The starting design is a 64-residue minibinder with two helices, aimed at an EVE domain-containing protein from Nocardiaceae.

Target: MPISRGDVGCWIVKGNPTVWDYFGSIGDETRPEVYPSSWSLSGSSRRPALVERGDLVALWITGPKNPGIYEVGRVTSDGAVDWPAGFDAAHAVDREKASRPCLGVEFDGVRLSGPTYVPREEMRAAPALQRCEQFRVPRMSNPSFLTPDETAALAALLTDRVPPALLARVGWHLG

Starting design: MKYEFKRSNFDGYSYEDLEEIYKDYLAAYNGESSNFYLEDPDESAKDFLRKYLILIEEALKERQ

Folding the sequences together gives this model.
Amino acid sequence: MPISRGDVGCWIVKGNPTVWDYFGSIGDETRPEVYPSSWSLSGSSRRPALVERGDLVALWITGPKNPGIYEVGRVTSDGAVDWPAGFDAAHAVDREKASRPCLGVEFDGVRLSGPTYVPREEMRAAPALQRCEQFRVPRMSNPSFLTPDETAALAALLTDRVPPALLARVGWHLG
Amino acid sequence: MKYEFKRSNFDGYSYEDLEEIYKDYLAAYNGESSNFYLEDPDESAKDFLRKYLILIEEALKERQ
């Protein structure tokens, strides 16, 4: 059976700091606790058509240093949306590439950057996450996903990082 | 931690899902990915992708 909405606990969108400077984009910590976030999706995949408002989402930042989950959230856009002017070029290493038309997803995000992110190695150590798609097929275009059971395992890792009331504002619940 | 290049990485995918993943990796291998978070591949990235492309081809054969 092809992947369907029932397989998805949350979407994973990936950022690569060597392409778009995520860490440079996060400035002073005066921003609201829940803020609008957005990330590009593949234009050639069937998966964006499965994305719907209210779906859970997590941001995976790639790289050799400190890869892991840096945001969790809930989709606010009407699924995948067209961005005719591309992704945000302000922090793009290649501004021309970032300005090409693309698909994107918009969500209310809770940032975990700094000491509160979920490291790749902590997810690798969690039995329910060890065989998730991000680890089995690591270089796949956006989006990847976690199953419902895998999403619950990630939510459990968020317990010590994010107040439960804040997680609830973006649809992330224990259990 | 190193990648495990196993056919079991593709367990649970349908033929259609694997075919889509194959096309995605092939586009990345050729520097043609539509998802800009992937840079043009260097030789190390091409080696990784080539190994995965071989494994996906084997997994697709198993489903025929």
């Amino acid at each position: 059976m092809p992947i369907s909405r029932g397989d998805v606990g949350c979407w994973i969108v990936k950022g690569n700091p060597t392409v778009w400077d995520y860490f440079g984009s996060i400035g002073d910590e005066t921003r609201p606790e829940v803020y609008p976030s957005s990330w590009s999706l593949s234009g050639s995949s069937r998966r964006p058509a499965l994305v719907e408002r209210g779906d859970l989402v997590a941001l995976w930042i790639t790289g050799p240093k400190n890869p892991g989950i840096y945001e969790v959230g809930r989709v606010t856009s009407d699924g995948a949306v067209d961005w005719p002017a591309g992704f945000d070029a302000a922090h793009a290493v290649d501004r021309e590439k970032a300005s090409r038309p693309c698909l994107g997803v918009e969500f209310d995000g809770v940032r975990l950057s700094g000491p509160t992110y979920v490291p790749r190695e902590e997810m690798r150590a969690a039995p329910a996450l060890q065989r998730c798609e991000q680890f089995r097929v690591p270089r796949m275009s956006n989006p990847s996903f976690l199953t419902p059971d895998e999403t619950a395992a990630l939510a459990a890792l968020l317990t010590d990082r994010v107040p439960p009331a804040l997680l609830a504002r973006v649809g992330w619940h224990l259990g | 931690m190193k990648y495990e290049f196993k056919r079991s990485n593709f367990d649970g995918y349908s033929y259609e899902d694997l075919e889509e993943i194959y096309k995605d990796y092939l586009a990345a291998y050729n520097g043609e990915s539509s998802n800009f978070y992937l840079e043009d591949p260097d030789e190390s990235a091409k080696d990784f992708l080539r190994k995965y492309l071989i494994l996906i081809e084997e997994a697709l054969k198993e489903r025929q």

The binder's first helix lies against target Arg46 and the stretch from Val137 to Ser141. Its opening loop meets Arg131 and Arg136, while the loop between its helices reaches Val19, Ser40 and Phe87. All structures and outcomes here are computed predictions, plausible but untested. Each candidate is compared with the reference, the best design so far.

## Positions 13, 14 and 24

Binder Tyr13 hydrogen-bonds to target Glu133, Ser14 touches Met1 and Pro2, and Asp24 hydrogen-bonds to Ser141. Does Tyr13→Lys/Ser14→Val/Asp24→Trp at least match the reference? No, it is predicted to fall far short, with no reliable placement. Tryptophan may crowd Ser141, though any of the swaps could be responsible.

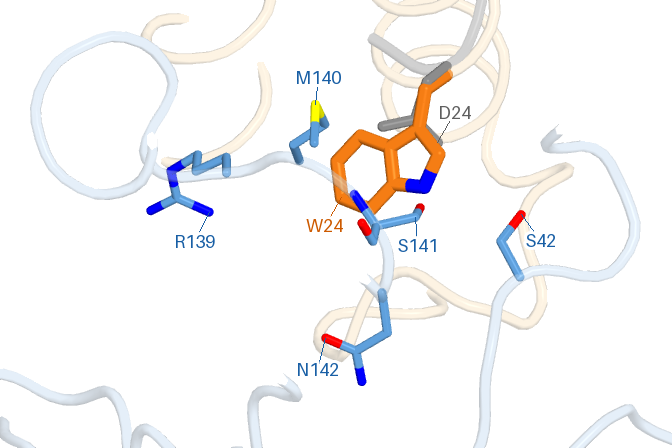
Asp24→Trp overlaid on the reference pose near Ser141, with the old side chain gray, the new one orange and target residues blue. Throughout, dashed lines are the polar contacts of just the one model drawn; the discussion ignores those that don't recur across predictions.

## Position 4

Binder Glu4 has no lasting target contact. Does Glu4→Met tighten the hold? Seemingly not; the predicted grip stays similar. Methionine finds no partner either, and contacts lost elsewhere, including binder Tyr3 against target Pro138, appear to cost little.

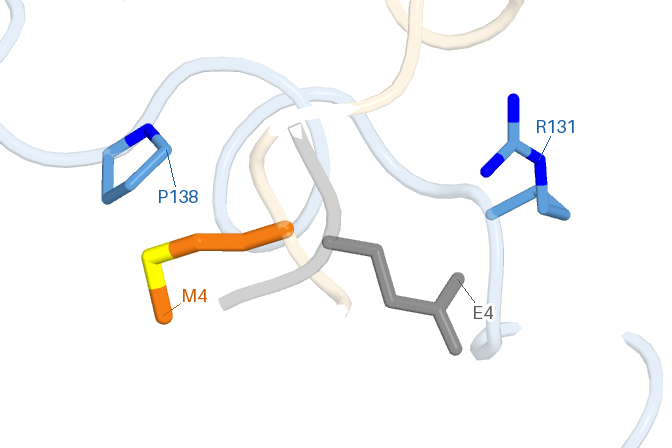
Glu4→Met with target Arg131 and Pro138.

## Positions 34, 37 and 39

Binder Ser34 hydrogen-bonds to target Ser42 and Gly43, Tyr37 lies against Lys14, Asn16, Ser141 and Asn142, and Glu39 hydrogen-bonds to Thr18. Is the effect of Ser34→Lys/Tyr37→His/Glu39→Ala on affinity positive, negative or null? Positive, in the prediction, and this candidate becomes the reference.

Lys34 and Ala39 make little contact, but His37 nestles against target Gly15, Trp39 and Phe87 and hydrogen-bonds to Trp39 and Ser40. A compact polar ring may suit that site, although the gain belongs to the trio.

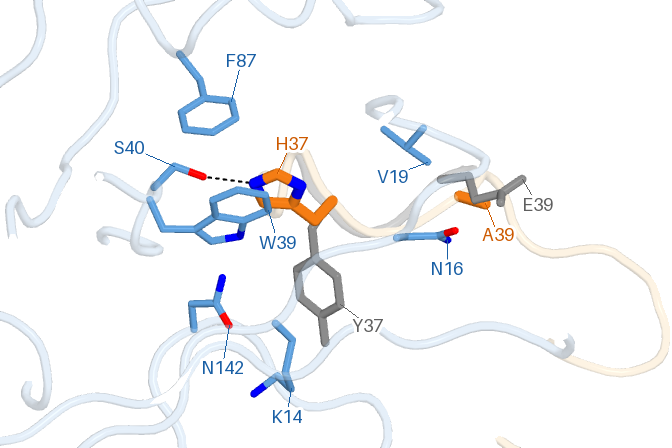
Tyr37→His/Glu39→Ala near target Val19, Trp39, Ser40 and Phe87.

## Positions 3, 13 and 14

Binder Tyr3 rests on target Pro138, Tyr13 bonds to Glu133, and Ser14 touches Met1 and Pro2. True or false: Tyr3→Leu/Tyr13→Phe/Ser14→Glu costs binding? True, the predicted loss is large, and no dependable pose emerges. Phenylalanine lacks the hydroxyl for bonding to Glu133, one possible cause.

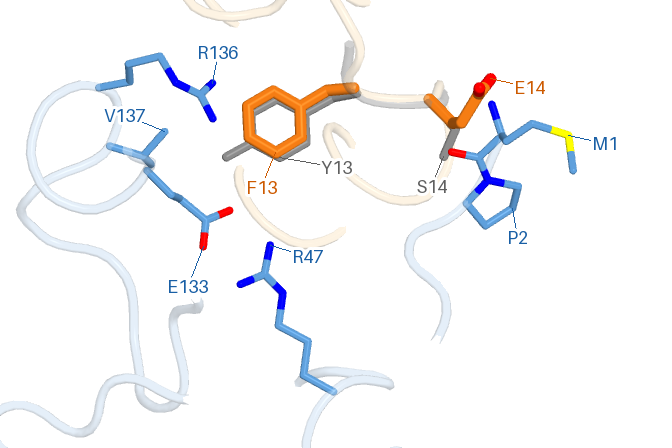
Tyr13→Phe/Ser14→Glu overlaid on the reference pose near target Met1, Pro2 and Glu133.

## Position 36

Binder Phe36 sits among target Val19, Trp20, Phe87, Lys97 and Ala98. What happens to affinity with Phe36→Pro? Predicted affinity holds steady. Proline keeps only Phe87, but binder Asn35 gains a backbone bond to target Lys97, and His37 reaches target Trp20. These neighbors may compensate for the smaller ring.

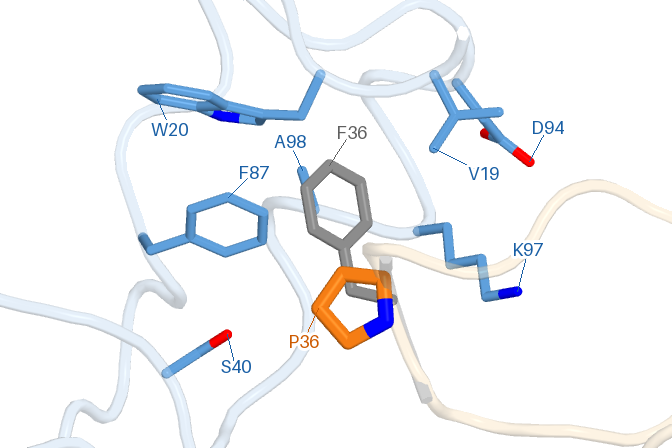
Phe36→Pro among target Val19, Trp20, Phe87 and Lys97.

## Position 44

Binder Ser44, in the second helix, makes no steady target contact. Is Ser44→Glu at least as good as the reference? Yes, it is predicted to match it, so the reference stays. Glutamate also remains clear of the target, probably leaving its charge in water.

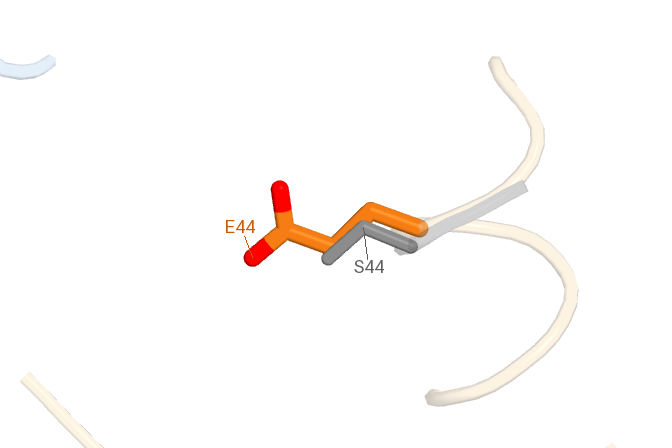
Ser44→Glu, with no target residue close enough to draw.

## Positions 20, 24 and 36

Binder Glu20 forms a salt bridge with target Arg46, Asp24 bonds to Ser141, and Phe36 occupies the patch around Phe87. Does Glu20→Arg/Asp24→Gln/Phe36→Val hold on more tightly? Seemingly not; the predicted grip loosens greatly, and the binder's position becomes uncertain. Arginine facing Arg46 would turn attraction into repulsion, though the other swaps may contribute.

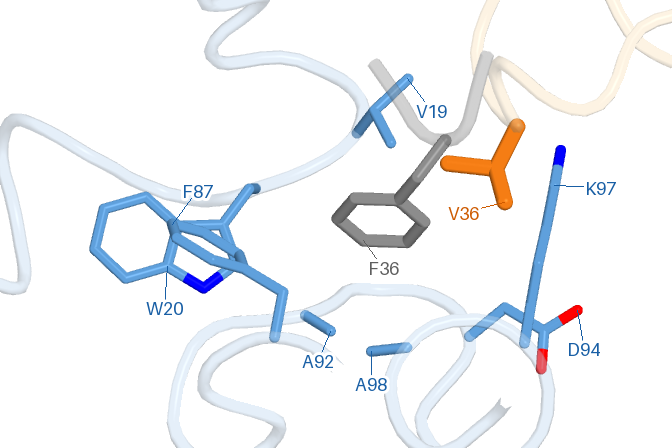
Phe36→Val overlaid on the reference pose near target Val19, Trp20 and Phe87.

## Positions 15, 37 and 39

Binder Tyr15 has no steady partner, His37 bonds to target Trp39 and Ser40, and Ala39 grazes Asn16, Thr18 and Val19. Does Tyr15→Arg/His37→Gln/Ala39→Tyr help, hurt or leave affinity alone? It is predicted to hurt badly. Arg15 stays unengaged, Tyr39 leans on target Val19 and Lys97, and Gln37 merely brushes Lys14, Asn16 and Asn142. Losing histidine's hold may outweigh the new packing.

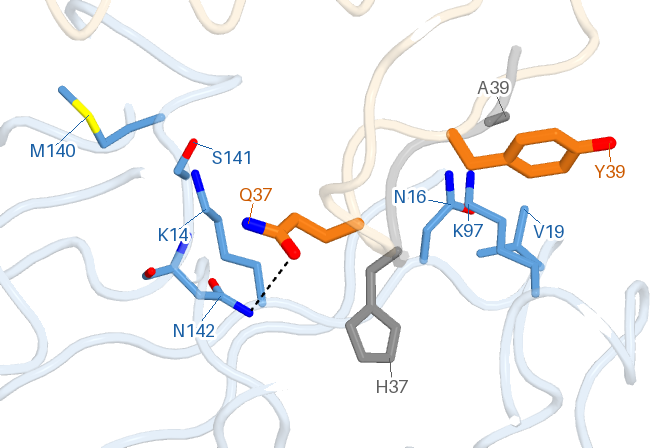
His37→Gln/Ala39→Tyr near target Lys14, Asn16, Val19 and Lys97.

## Positions 20, 36 and 48

Binder Glu20 pairs with target Arg46, Phe36 contacts the Phe87 patch, and Phe48 covers Pro138 and Arg139. True or false: Glu20→Lys/Phe36→Leu/Phe48→Tyr sacrifices binding? True, predicted binding drops sharply, leaving no trustworthy pose. A positive charge opposite Arg46 is again a suspect, though never tested alone.

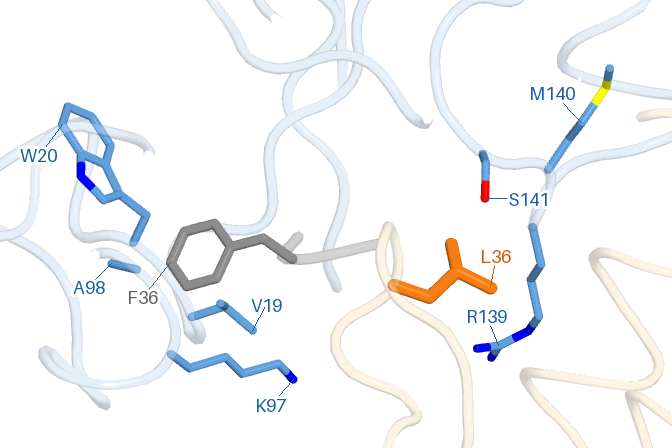
Phe36→Leu overlaid on the reference pose near target Val19, Trp20 and Lys97.

## Position 3

Binder Tyr3 lies against target Pro138. How does affinity respond to Tyr3→Ala? It is expected to stay level. Alanine loses the contact, but binder Tyr52 picks up Pro138, which may make the first ring dispensable.

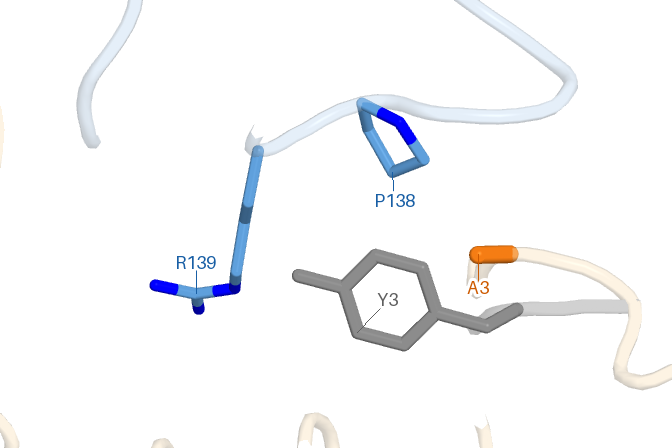
Tyr3→Ala with target Pro138 and Arg139.

## Positions 36, 37 and 41

Binder Phe36 and His37 both touch target Phe87, while Pro41 has no lasting contact. Can Phe36→Asp/His37→Tyr/Pro41→Ile equal the reference? No, it is predicted to be far weaker, without a credible placement. Tyr37 was compatible with the starting pose, so the new charge or the lost proline may matter more.

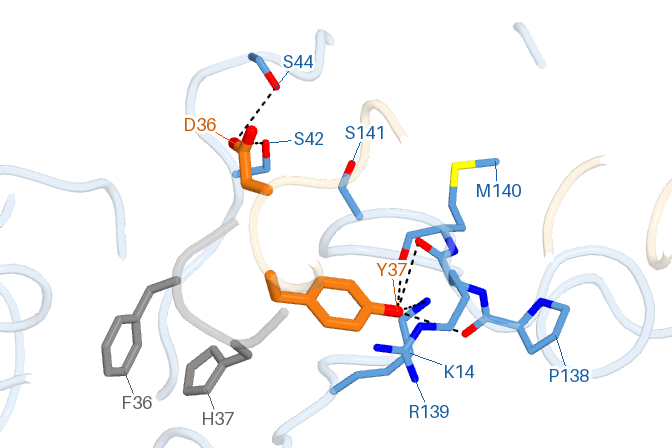
Phe36→Asp/His37→Tyr with target Lys14, Ser42, Arg139 and Ser141.

## Position 38

Binder Leu38 only skims target Val19, Lys97 and Arg139. Does Leu38→Ile strengthen the grip? Seemingly yes; predicted binding improves, and this becomes the reference.

Ile38 presses on target Ser141 and makes a backbone hydrogen bond to Lys97. Binder Lys34 gains a backbone bond to target Gly43, although His37 loses its bond to Trp39. Isoleucine branches closer to the backbone than leucine, which may steady the loop.

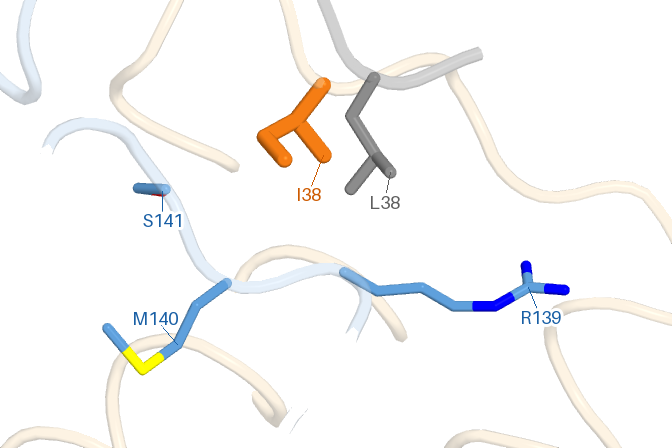
Leu38→Ile beside target Arg139, Met140 and Ser141.

## Position 36 again

Binder Phe36 still occupies the Phe87 patch and now also bonds to target Lys97 through its backbone. Is the effect of Phe36→Asp alone positive, negative or null? The predicted effect is negative. Aspartate hydrogen-bonds to target Ser40 but gives up the packing, and binder Lys34 releases Gly43. This largely nonpolar patch apparently accepts proline more readily than a negative charge.

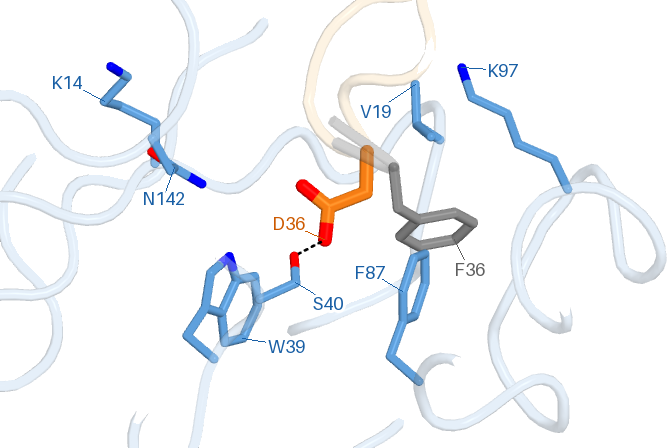
Phe36→Asp near target Val19, Ser40, Phe87 and Lys97.

## Positions 13, 24 and 25

Binder Tyr13 hydrogen-bonds to target Glu133, Asp24 to Ser141, and Tyr25 to the backbone of Val137 and Pro138. True or false: Tyr13→His/Asp24→Ala/Tyr25→Phe weakens binding? True, the predicted loss is severe, and no pose can be trusted. Each swap removes or changes a hydrogen-bonding group, so the damage may be cumulative.

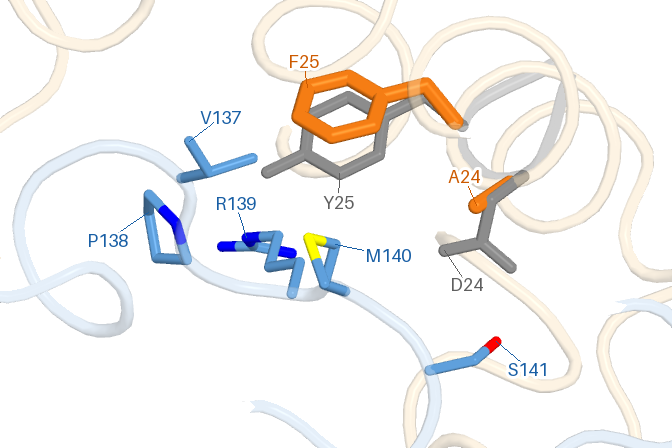
Asp24→Ala/Tyr25→Phe overlaid on the reference pose along target Val137 to Ser141.

## Position 20

Binder Glu20 hydrogen-bonds to target Ser45 and the Arg46 backbone, besides forming its salt bridge. What does Glu20→Asp do to affinity? Predicted affinity changes little. The shorter acid drops those hydrogen bonds but keeps the bridge, suggesting that charge matters more than reach.

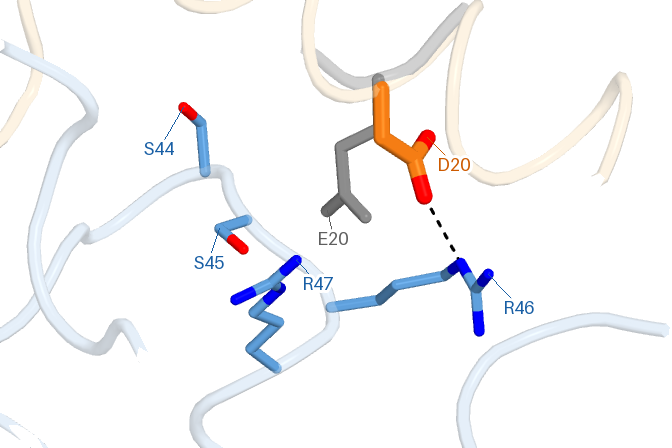
Glu20→Asp beside target Ser45 and Arg46.

## Positions 9, 21 and 40

Binder Asn9 hydrogen-bonds to target Arg131 and Arg136, Ile21 rests on Met140, and Asp40 grazes Lys97. Does Asn9→His/Ile21→Val/Asp40→Ser keep pace with the reference? No, it is predicted to fall well behind. Val21 still touches Met140 and Ser40 has no steady partner. His9 loses the Arg131 bond and one bond to Arg136, while binder Tyr13 slips off Arg136 and Val137. Loosening of the opening loop is a plausible explanation.

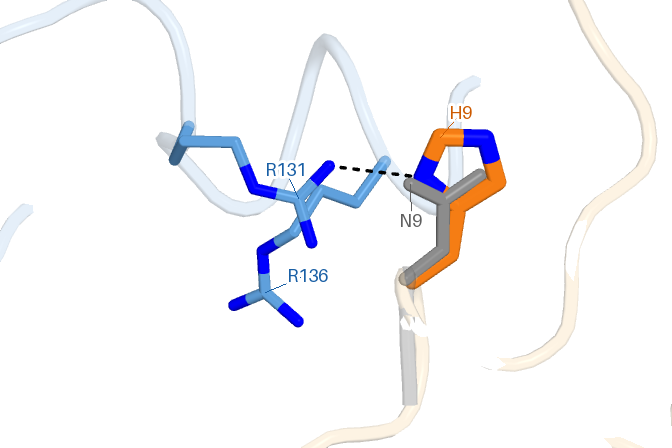
Asn9→His with target Arg131 and Arg136.

## What the predictions favor

The best design carries Ser34→Lys/Tyr37→His/Leu38→Ile/Glu39→Ala and is predicted to bind far better than the start, with a confidently modelled interface.

Final design: MKYEFKRSNFDGYSYEDLEEIYKDYLAAYNGESKNFHIADPDESAKDFLRKYLILIEEALKERQ

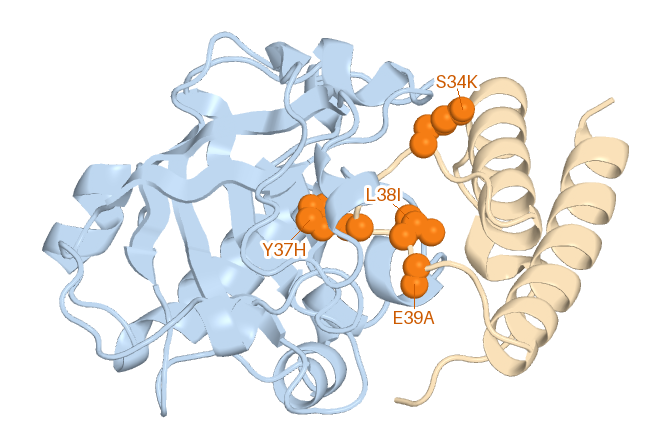
The final complex, with the target pale blue, the binder pale orange and the changed side chains as orange spheres.

In the binder's middle loop, the predictions favor a nonpolar residue at 36 against target Phe87, histidine at 37 beside Trp39 and Ser40, and isoleucine at 38 against Ser141. Histidine's support comes only from combined swaps. In the first helix, they favor an acid of either length at 20, facing target Arg46.

Binder Asn9, Tyr13, Asp24 and Tyr25 hydrogen-bond along the target's Arg131 to Ser141 stretch and seem worth keeping, although none was changed alone. Binder positions 3, 4 and 44 tolerate the single swaps tried. The predictions argue against aspartate at 36 and, less directly, against a positive charge at 20 or stripping several hydrogen-bonding groups at once.